Interviewer: The target is a bacterial methylmalonyl-CoA/ethylmalonyl-CoA epimerase: MIKGIGHIGIFVSDIAAAVESLCKTFDLEMPAIKDVPERSMKVAVIPWGGAALELVEDYSKDGSVAHMVKERGSFIHHFCLVSDNIEADIAKLHDKGAQMATPEPVVGLRGKRIAFIKSGILDDVPIELSEP

The starting nanobody, numbered sequentially along its chain, is: QVQLVQSGGGLVQAGGSLRLSCAASVRDFRDYNMGWYRQAPGKQRELVADITSGGTTYYADSGKGRFTISRDNAKNTVYLQMNRLKPEDTAVYYCHAVWIYDLLPEAWGQGTQVTVSS

The predicted pose of the binder on its target:
Amino acid sequence: MIKGIGHIGIFVSDIAAAVESLCKTFDLEMPAIKDVPERSMKVAVIPWGGAALELVEDYSKDGSVAHMVKERGSFIHHFCLVSDNIEADIAKLHDKGAQMATPEPVVGLRGKRIAFIKSGILDDVPIELSEP
Amino acid sequence: QVQLVQSGGGLVQAGGSLRLSCAASVRDFRDYNMGWYRQAPGKQRELVADITSGGTTYYADSGKGRFTISRDNAKNTVYLQMNRLKPEDTAVYYCHAVWIYDLLPEAWGQGTQVTVSS
């Protein structure tokens, strides 16, 4: 069952600066910044009112995300729906004519099983399913 | 795996025009953001233009107003129309594709030389 919105994923150029700016401006507790070296990314999760902001910095030297952020600034990439049974929810989505971007769930940046829903539901806005 | 095949480069006089093409060997081309980068000798590769899967375009300042990116999803092809070319536009131009869901995998074309003579 889809339980609600889990997070909004946002790419940033400098995750330490972004976390400090958001947490100071809105009086939020400073989160840990997690390094994911196999993806050349850093992740911070800022809980907020039952959902979260997921900030991601791509620090790869030639990565397209790093270039996109450098040229355009921070941007919202996706939103995430929390599923308590990801296989069952995928099956329900298939029955409604939706498709998944990958044949099976994969491990995401937060170490949880996730699956992106193929575009077309909300144009090219990526929608993630994630286990809690 | 995504393969990108480029065409359309060459030598042109200043003030001239060229159209670059890049054909992608993918099943779901609509799921990719496409872009054009360039690299002049002794410089780092830089973004020239990109176009999202939904058709939203971005242009770097160096080509804004002179360059137009477009895509034909039926042909799995992205184009860069370059007008009023300057000697400073001389570079190897690279087509680029990024899968929209994970922003991985990404792929690069083989490169196309563009030379603008005075």

Designer: Every structure and binding effect here is a computed prediction, not a measurement.

Interviewer: The first candidate has aspartate in place of the binder's Glu106, in CDR3. Tighter, looser or the same?

Designer: Tighter, by prediction, so it becomes the running best. Glutamate hydrogen-bonds to the target's Ser64, while the shorter aspartate only grazes residues 62 to 64. The binder's Leu103 gains packing against the target's Val106 and Phe116, but two salt bridges and a hydrogen bond disappear elsewhere, so the contacts don't readily explain the gain.

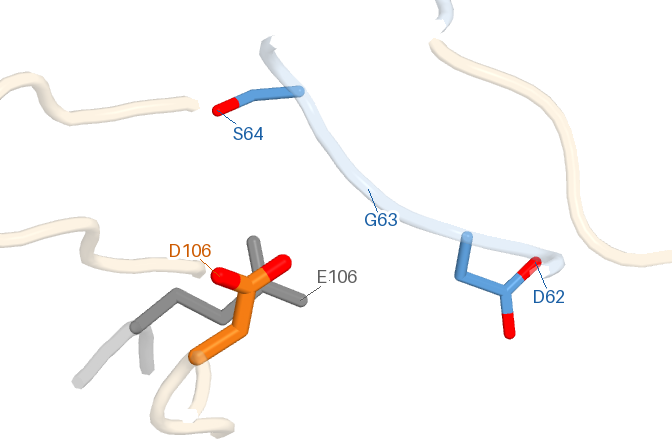
Aspartate in place of Glu106 near Asp62, Gly63 and Ser64, with the old side chain gray, the new one orange and target residues blue. Here and below, any dashes link polar atoms that lie close in one sampled model; only those that persist from model to model count as bonds in the text.

Interviewer: With serine in place of Asp31 in CDR1 and isoleucine in place of Leu103 in CDR3, does the binder hold on differently?

Designer: Yes, it is predicted to lose hold. Position 31 gives up its hydrogen bond to the target's Ser119, and isoleucine keeps the target's Phe116 but loses Val106, perhaps because it branches closer to the backbone. Either mutation could be responsible.

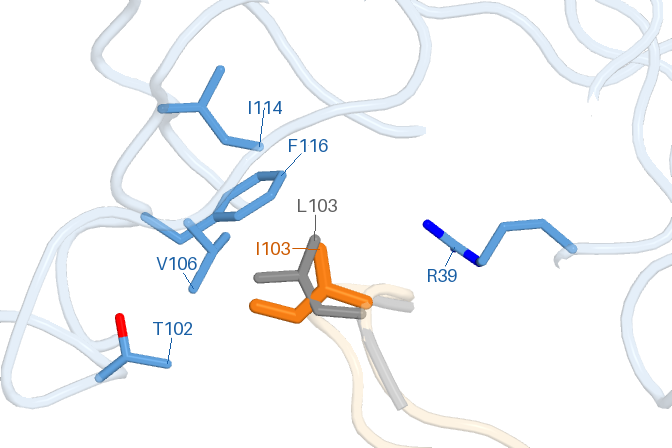
Isoleucine in place of Leu103, with the target's Val106 and Phe116.

Interviewer: Suppose the running best acquires serine in place of Gly54 in CDR2, plus threonine in place of Leu104 and isoleucine in place of Pro105 in CDR3. Which way does binding move?

Designer: Sharply upward in the prediction, and all three carry forward. Glycine bonds to the target's Asp124 through its backbone, whereas serine brings a hydroxyl and both hydrogen-bonds and packs there. Threonine bonds to the target's Arg39, where leucine had no steady partner. Position 105 makes no lasting contact either way. Small hydroxyl groups plausibly suit these charged partners, but the pose also shifts, so the credit can't be divided.

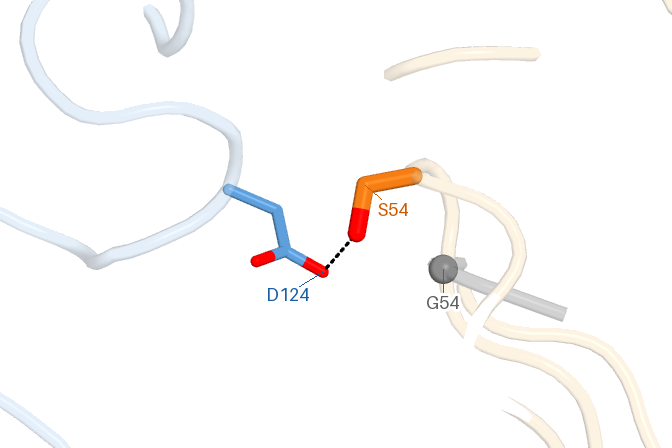
Serine in place of Gly54, beside the target's Asp124.

Interviewer: What's the verdict on arginine in place of Asp50 and valine in place of Ser54, both in CDR2?

Designer: Looser, as modelled. Position 50 trades a salt bridge with the target's Arg72 for one with Glu71. Valine packs against the target's Asp124 but has no hydroxyl to offer, and the binder's Thr52 loses its bond there too. The new salt bridge apparently doesn't compensate.

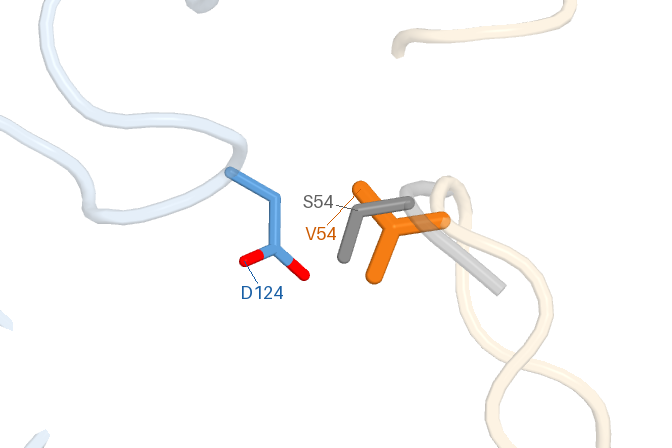
Valine in place of Ser54, beside the target's Asp124.

Interviewer: Does the hold change with phenylalanine in place of Asp31, serine in place of Asp50 and alanine in place of Ser54?

Designer: Yes, the predicted hold is far weaker, with no reliable pose to inspect. The original residues form salt bridges with the target's Lys118 and Arg72 and a hydrogen bond with Asp124. Removing two charges and a hydroxyl together probably strips away too much polar anchoring.

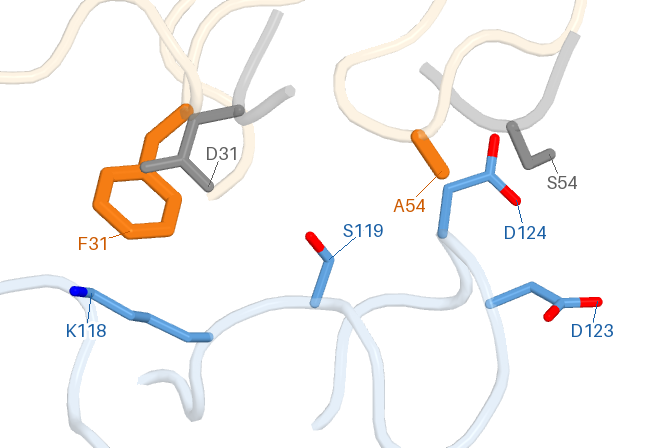
Alanine in place of Ser54 and phenylalanine in place of Asp31, with the target's Lys118, Ser119, Asp123 and Asp124.

Interviewer: Where would binding go with tyrosine in place of Asp50 and tryptophan in place of Tyr58, also in CDR2?

Designer: Downward, the prediction says. Tyrosine only brushes the target's Arg72 and cannot replace the salt bridge. Tryptophan hardly reaches the target's Glu71, where Tyr58 hydrogen-bonded and packed, and it loses Arg72. Larger rings bring less contact here.

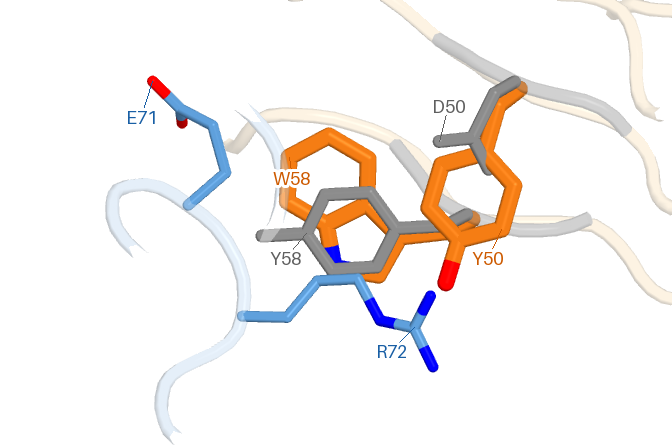
Tryptophan in place of Tyr58 and tyrosine in place of Asp50, near the target's Glu71 and Arg72.

Interviewer: Take glycine in place of Ser54, leucine in place of Thr104 and glutamate in place of Asp106. Your verdict?

Designer: Much looser, by prediction. Glycine returns to a backbone bond with the target's Asp124, and leucine packs against Arg39 and Met41 instead of hydrogen-bonding to Arg39. Either acid at binder position 106 bonds to the target's Ser64 in this setting. Only Ile105 remains of the earlier mutations, suggesting it cannot sustain the gain alone.

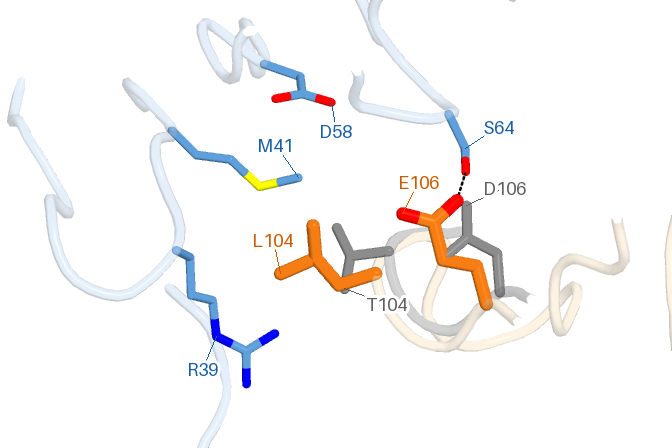
Leucine in place of Thr104 and glutamate in place of Asp106, with the target's Arg39, Met41, Asp58 and Ser64.

Interviewer: If we swap in asparagine in place of Asp28 in CDR1 and tyrosine in place of Trp99 in CDR3, is the hold any different?

Designer: Yes, it is computed to weaken greatly. Neutral asparagine loses the salt bridge to the target's Lys118. Tryptophan lies against the target's Ala101 and Thr102, while tyrosine just skims Ala101. The binder's Asp106 also loses its bond to the target's Ser64. Neither mutation is isolated.

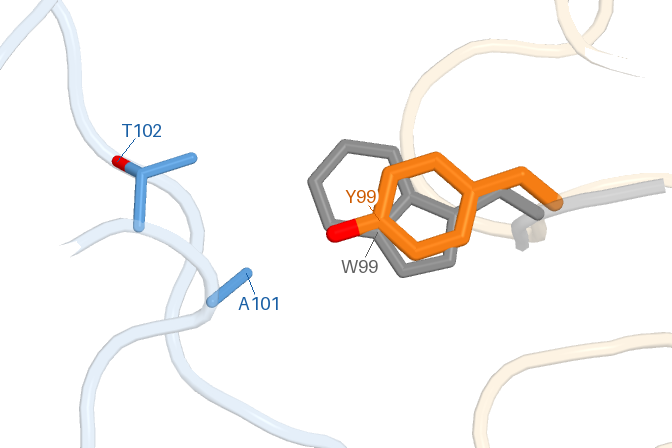
Tyrosine in place of Trp99, near the target's Ala101 and Thr102.

Interviewer: Imagine leucine in place of Asp50 and proline in place of Val98 in CDR3. Which direction?

Designer: Steeply downward in the prediction, and no dependable pose emerges. Leucine cannot pair with the charge on the target's Arg72 as aspartate does. Valine packs against the target's Met68, and proline there might distort the backbone leading into the loop.

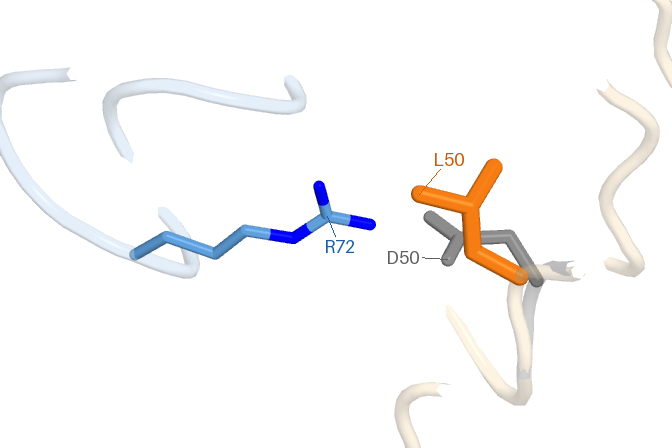
Leucine in place of Asp50, laid onto the earlier design's pose beside the target's Arg72.

Interviewer: Asparagine in place of Tyr58, alone: tighter, looser or the same?

Designer: About the same, as predicted, so tyrosine stays. Its hydrogen bond to the target's Glu71 and its packing against Glu71 and Arg72 vanish, and asparagine finds no steady partner. Those contacts seem dispensable, which casts suspicion on position 50 in the earlier tyrosine and tryptophan pairing, though tryptophan's bulk could also matter.

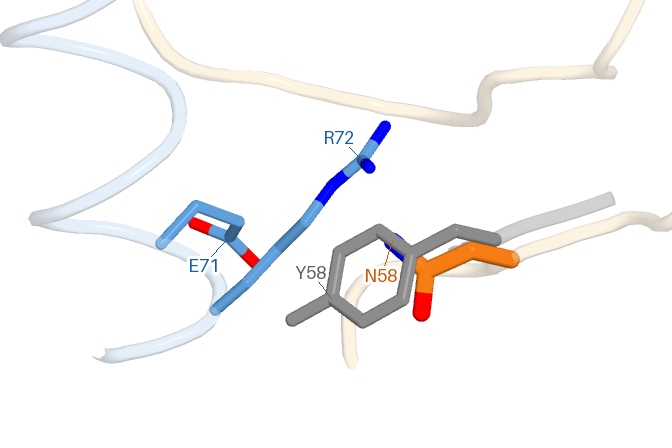
Asparagine in place of Tyr58, near the target's Glu71 and Arg72.

Interviewer: Does it grip differently with arginine in place of Ser54 and phenylalanine in place of Tyr101 in CDR3?

Designer: Yes, the modelled grip weakens. Arginine gains a salt bridge to the target's Asp123 but loses the hydrogen bond to Asp124. Phenylalanine keeps the packing against the target's Ala101, Phe116 and Lys118 and adds Ile117 and Pro126, but loses tyrosine's bonds to Ser119. The binder's Asp31 also loses its salt bridge. The lost polar contacts may outweigh the additions.

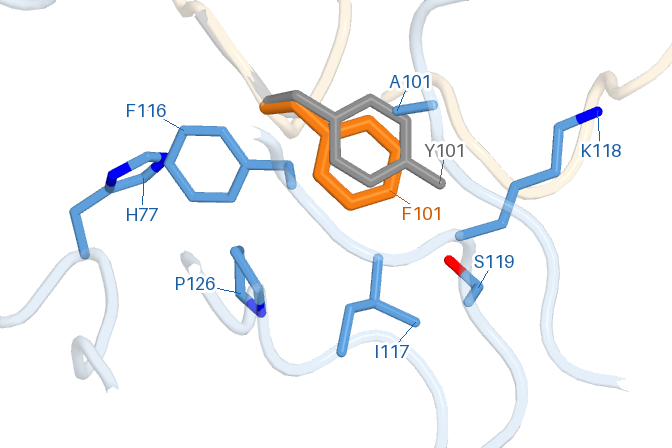
Phenylalanine in place of Tyr101, among target residues including Ala101, Phe116, Lys118, Ser119 and Pro126.

Interviewer: And if the running best acquires tyrosine in place of Ile100 in CDR3, where does binding head?

Designer: Far downward, by prediction. The backbone bond to the target's His77 survives, and tyrosine adds packing against Ser119, Asp124 and Pro126, plus bonds to the backbone of Asp124 and Val125. However, the binder's Ser54 stops packing against Asp124, and Trp99 loses the target's Thr102. The ring may crowd its neighbors, though the contacts hardly explain so large a drop.

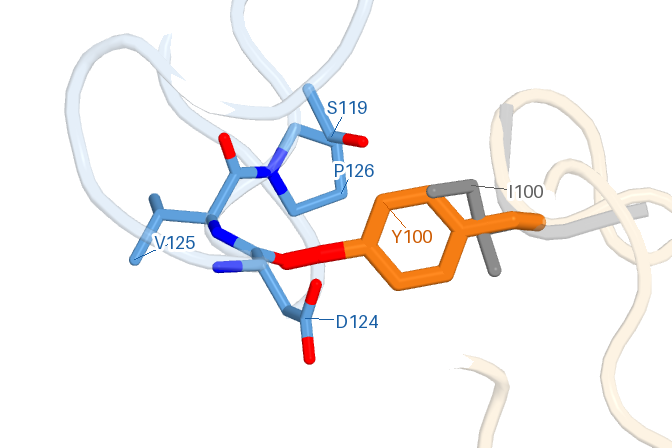
Tyrosine in place of Ile100, with the target's Ser119, Asp124, Val125 and Pro126.

Interviewer: How do you call asparagine in place of Arg30 and leucine in place of Asn33, both in CDR1?

Designer: Tighter, as computed, and both join the running best. Position 30 only grazes the target's Ser119 either way. Asn33 scarcely meets the target's Asp124, whereas leucine packs against Met68, a natural hydrophobic partner. The binder's Tyr58 and Ala60 also gain contacts with the target's Glu71. Leucine is the more visible explanation, but it isn't tested alone.

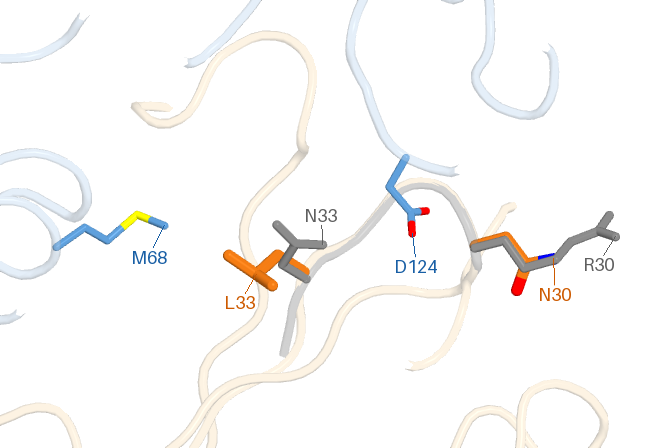
Leucine in place of Asn33 and asparagine in place of Arg30, with the target's Met68 and Asp124.

Interviewer: With histidine in place of Thr52 in CDR2, aspartate in place of Tyr58 and phenylalanine in place of Trp99, does the hold differ?

Designer: Not really; the prediction is about level, so none is kept. Histidine packs against the target's Asp124 without threonine's hydrogen bond, aspartate loses Glu71 and Arg72, and phenylalanine only skims Ala101. New contacts with the target's Glu71 and Ser64 may compensate. Tryptophan thus looks replaceable, hinting that the earlier drop involved losing Asp28 or adding tyrosine's hydroxyl at position 99.

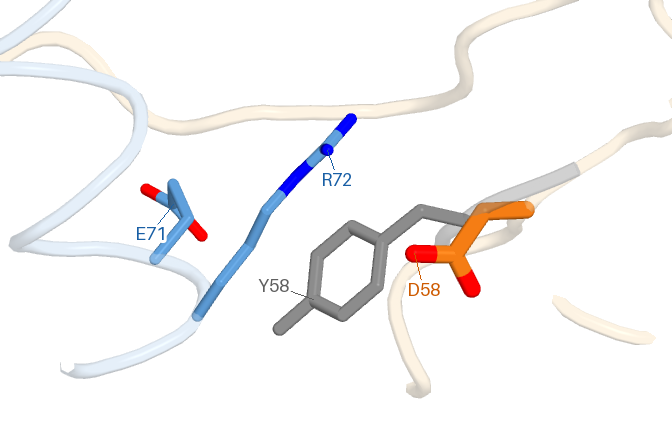
Aspartate in place of Tyr58, near the target's Glu71 and Arg72.

Interviewer: Give this running best asparagine in place of Tyr58. Which way does binding move?

Designer: Probably nowhere; the prediction stays flat and tyrosine remains. Its packing and its bonds to the side chain and backbone of the target's Glu71 disappear, again at little apparent cost.

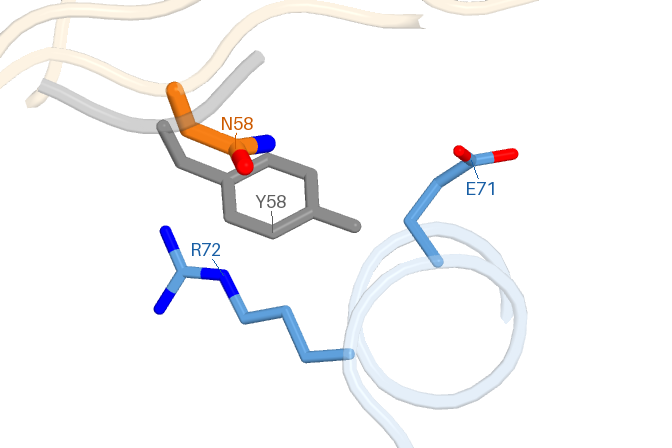
Asparagine in place of Tyr58, beside the target's Glu71 and Arg72.

Interviewer: Which design is best overall?

Designer: The one carrying Asn30, Leu33, Ser54, Thr104, Ile105 and Asp106. It has a confidently modelled interface and is predicted to bind far better than the start.

Its sequence is: QVQLVQSGGGLVQAGGSLRLSCAASVRDFNDYLMGWYRQAPGKQRELVADITSSGTTYYADSGKGRFTISRDNAKNTVYLQMNRLKPEDTAVYYCHAVWIYDLTIDAWGQGTQVTVSS

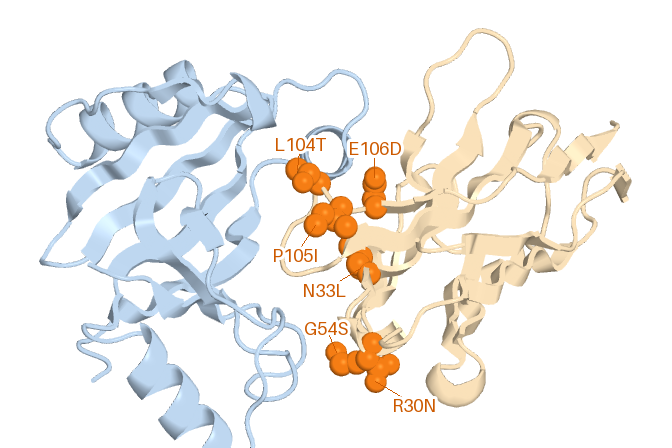
The final complex, with the target pale blue, the binder pale orange and side chains that differ from the start as orange spheres.

Interviewer: What does this target want from a binder?

Designer: The predictions favor acids facing its positive charges: binder Asp28 and Asp31 at Lys118, Asp50 at Arg72, and Asp102 at Arg39. They favor small polar partners too, with binder Ser54 at the target's Asp124, Thr104 at Arg39 and Asp106 at Ser64. For packing, they favor binder Leu33 against the target's Met68, Leu103 among Phe11, Val65 and Phe75, and Tyr101 against Phe116, with its hydroxyl available to Ser119. Much of this rests on combined mutations.

Binder position 58 tolerates smaller polar residues despite tyrosine's contacts. The predictions argue against tyrosine at position 100, even with its added contacts, and against replacing Asp50 or Ser54, since every candidate that does so fares worse.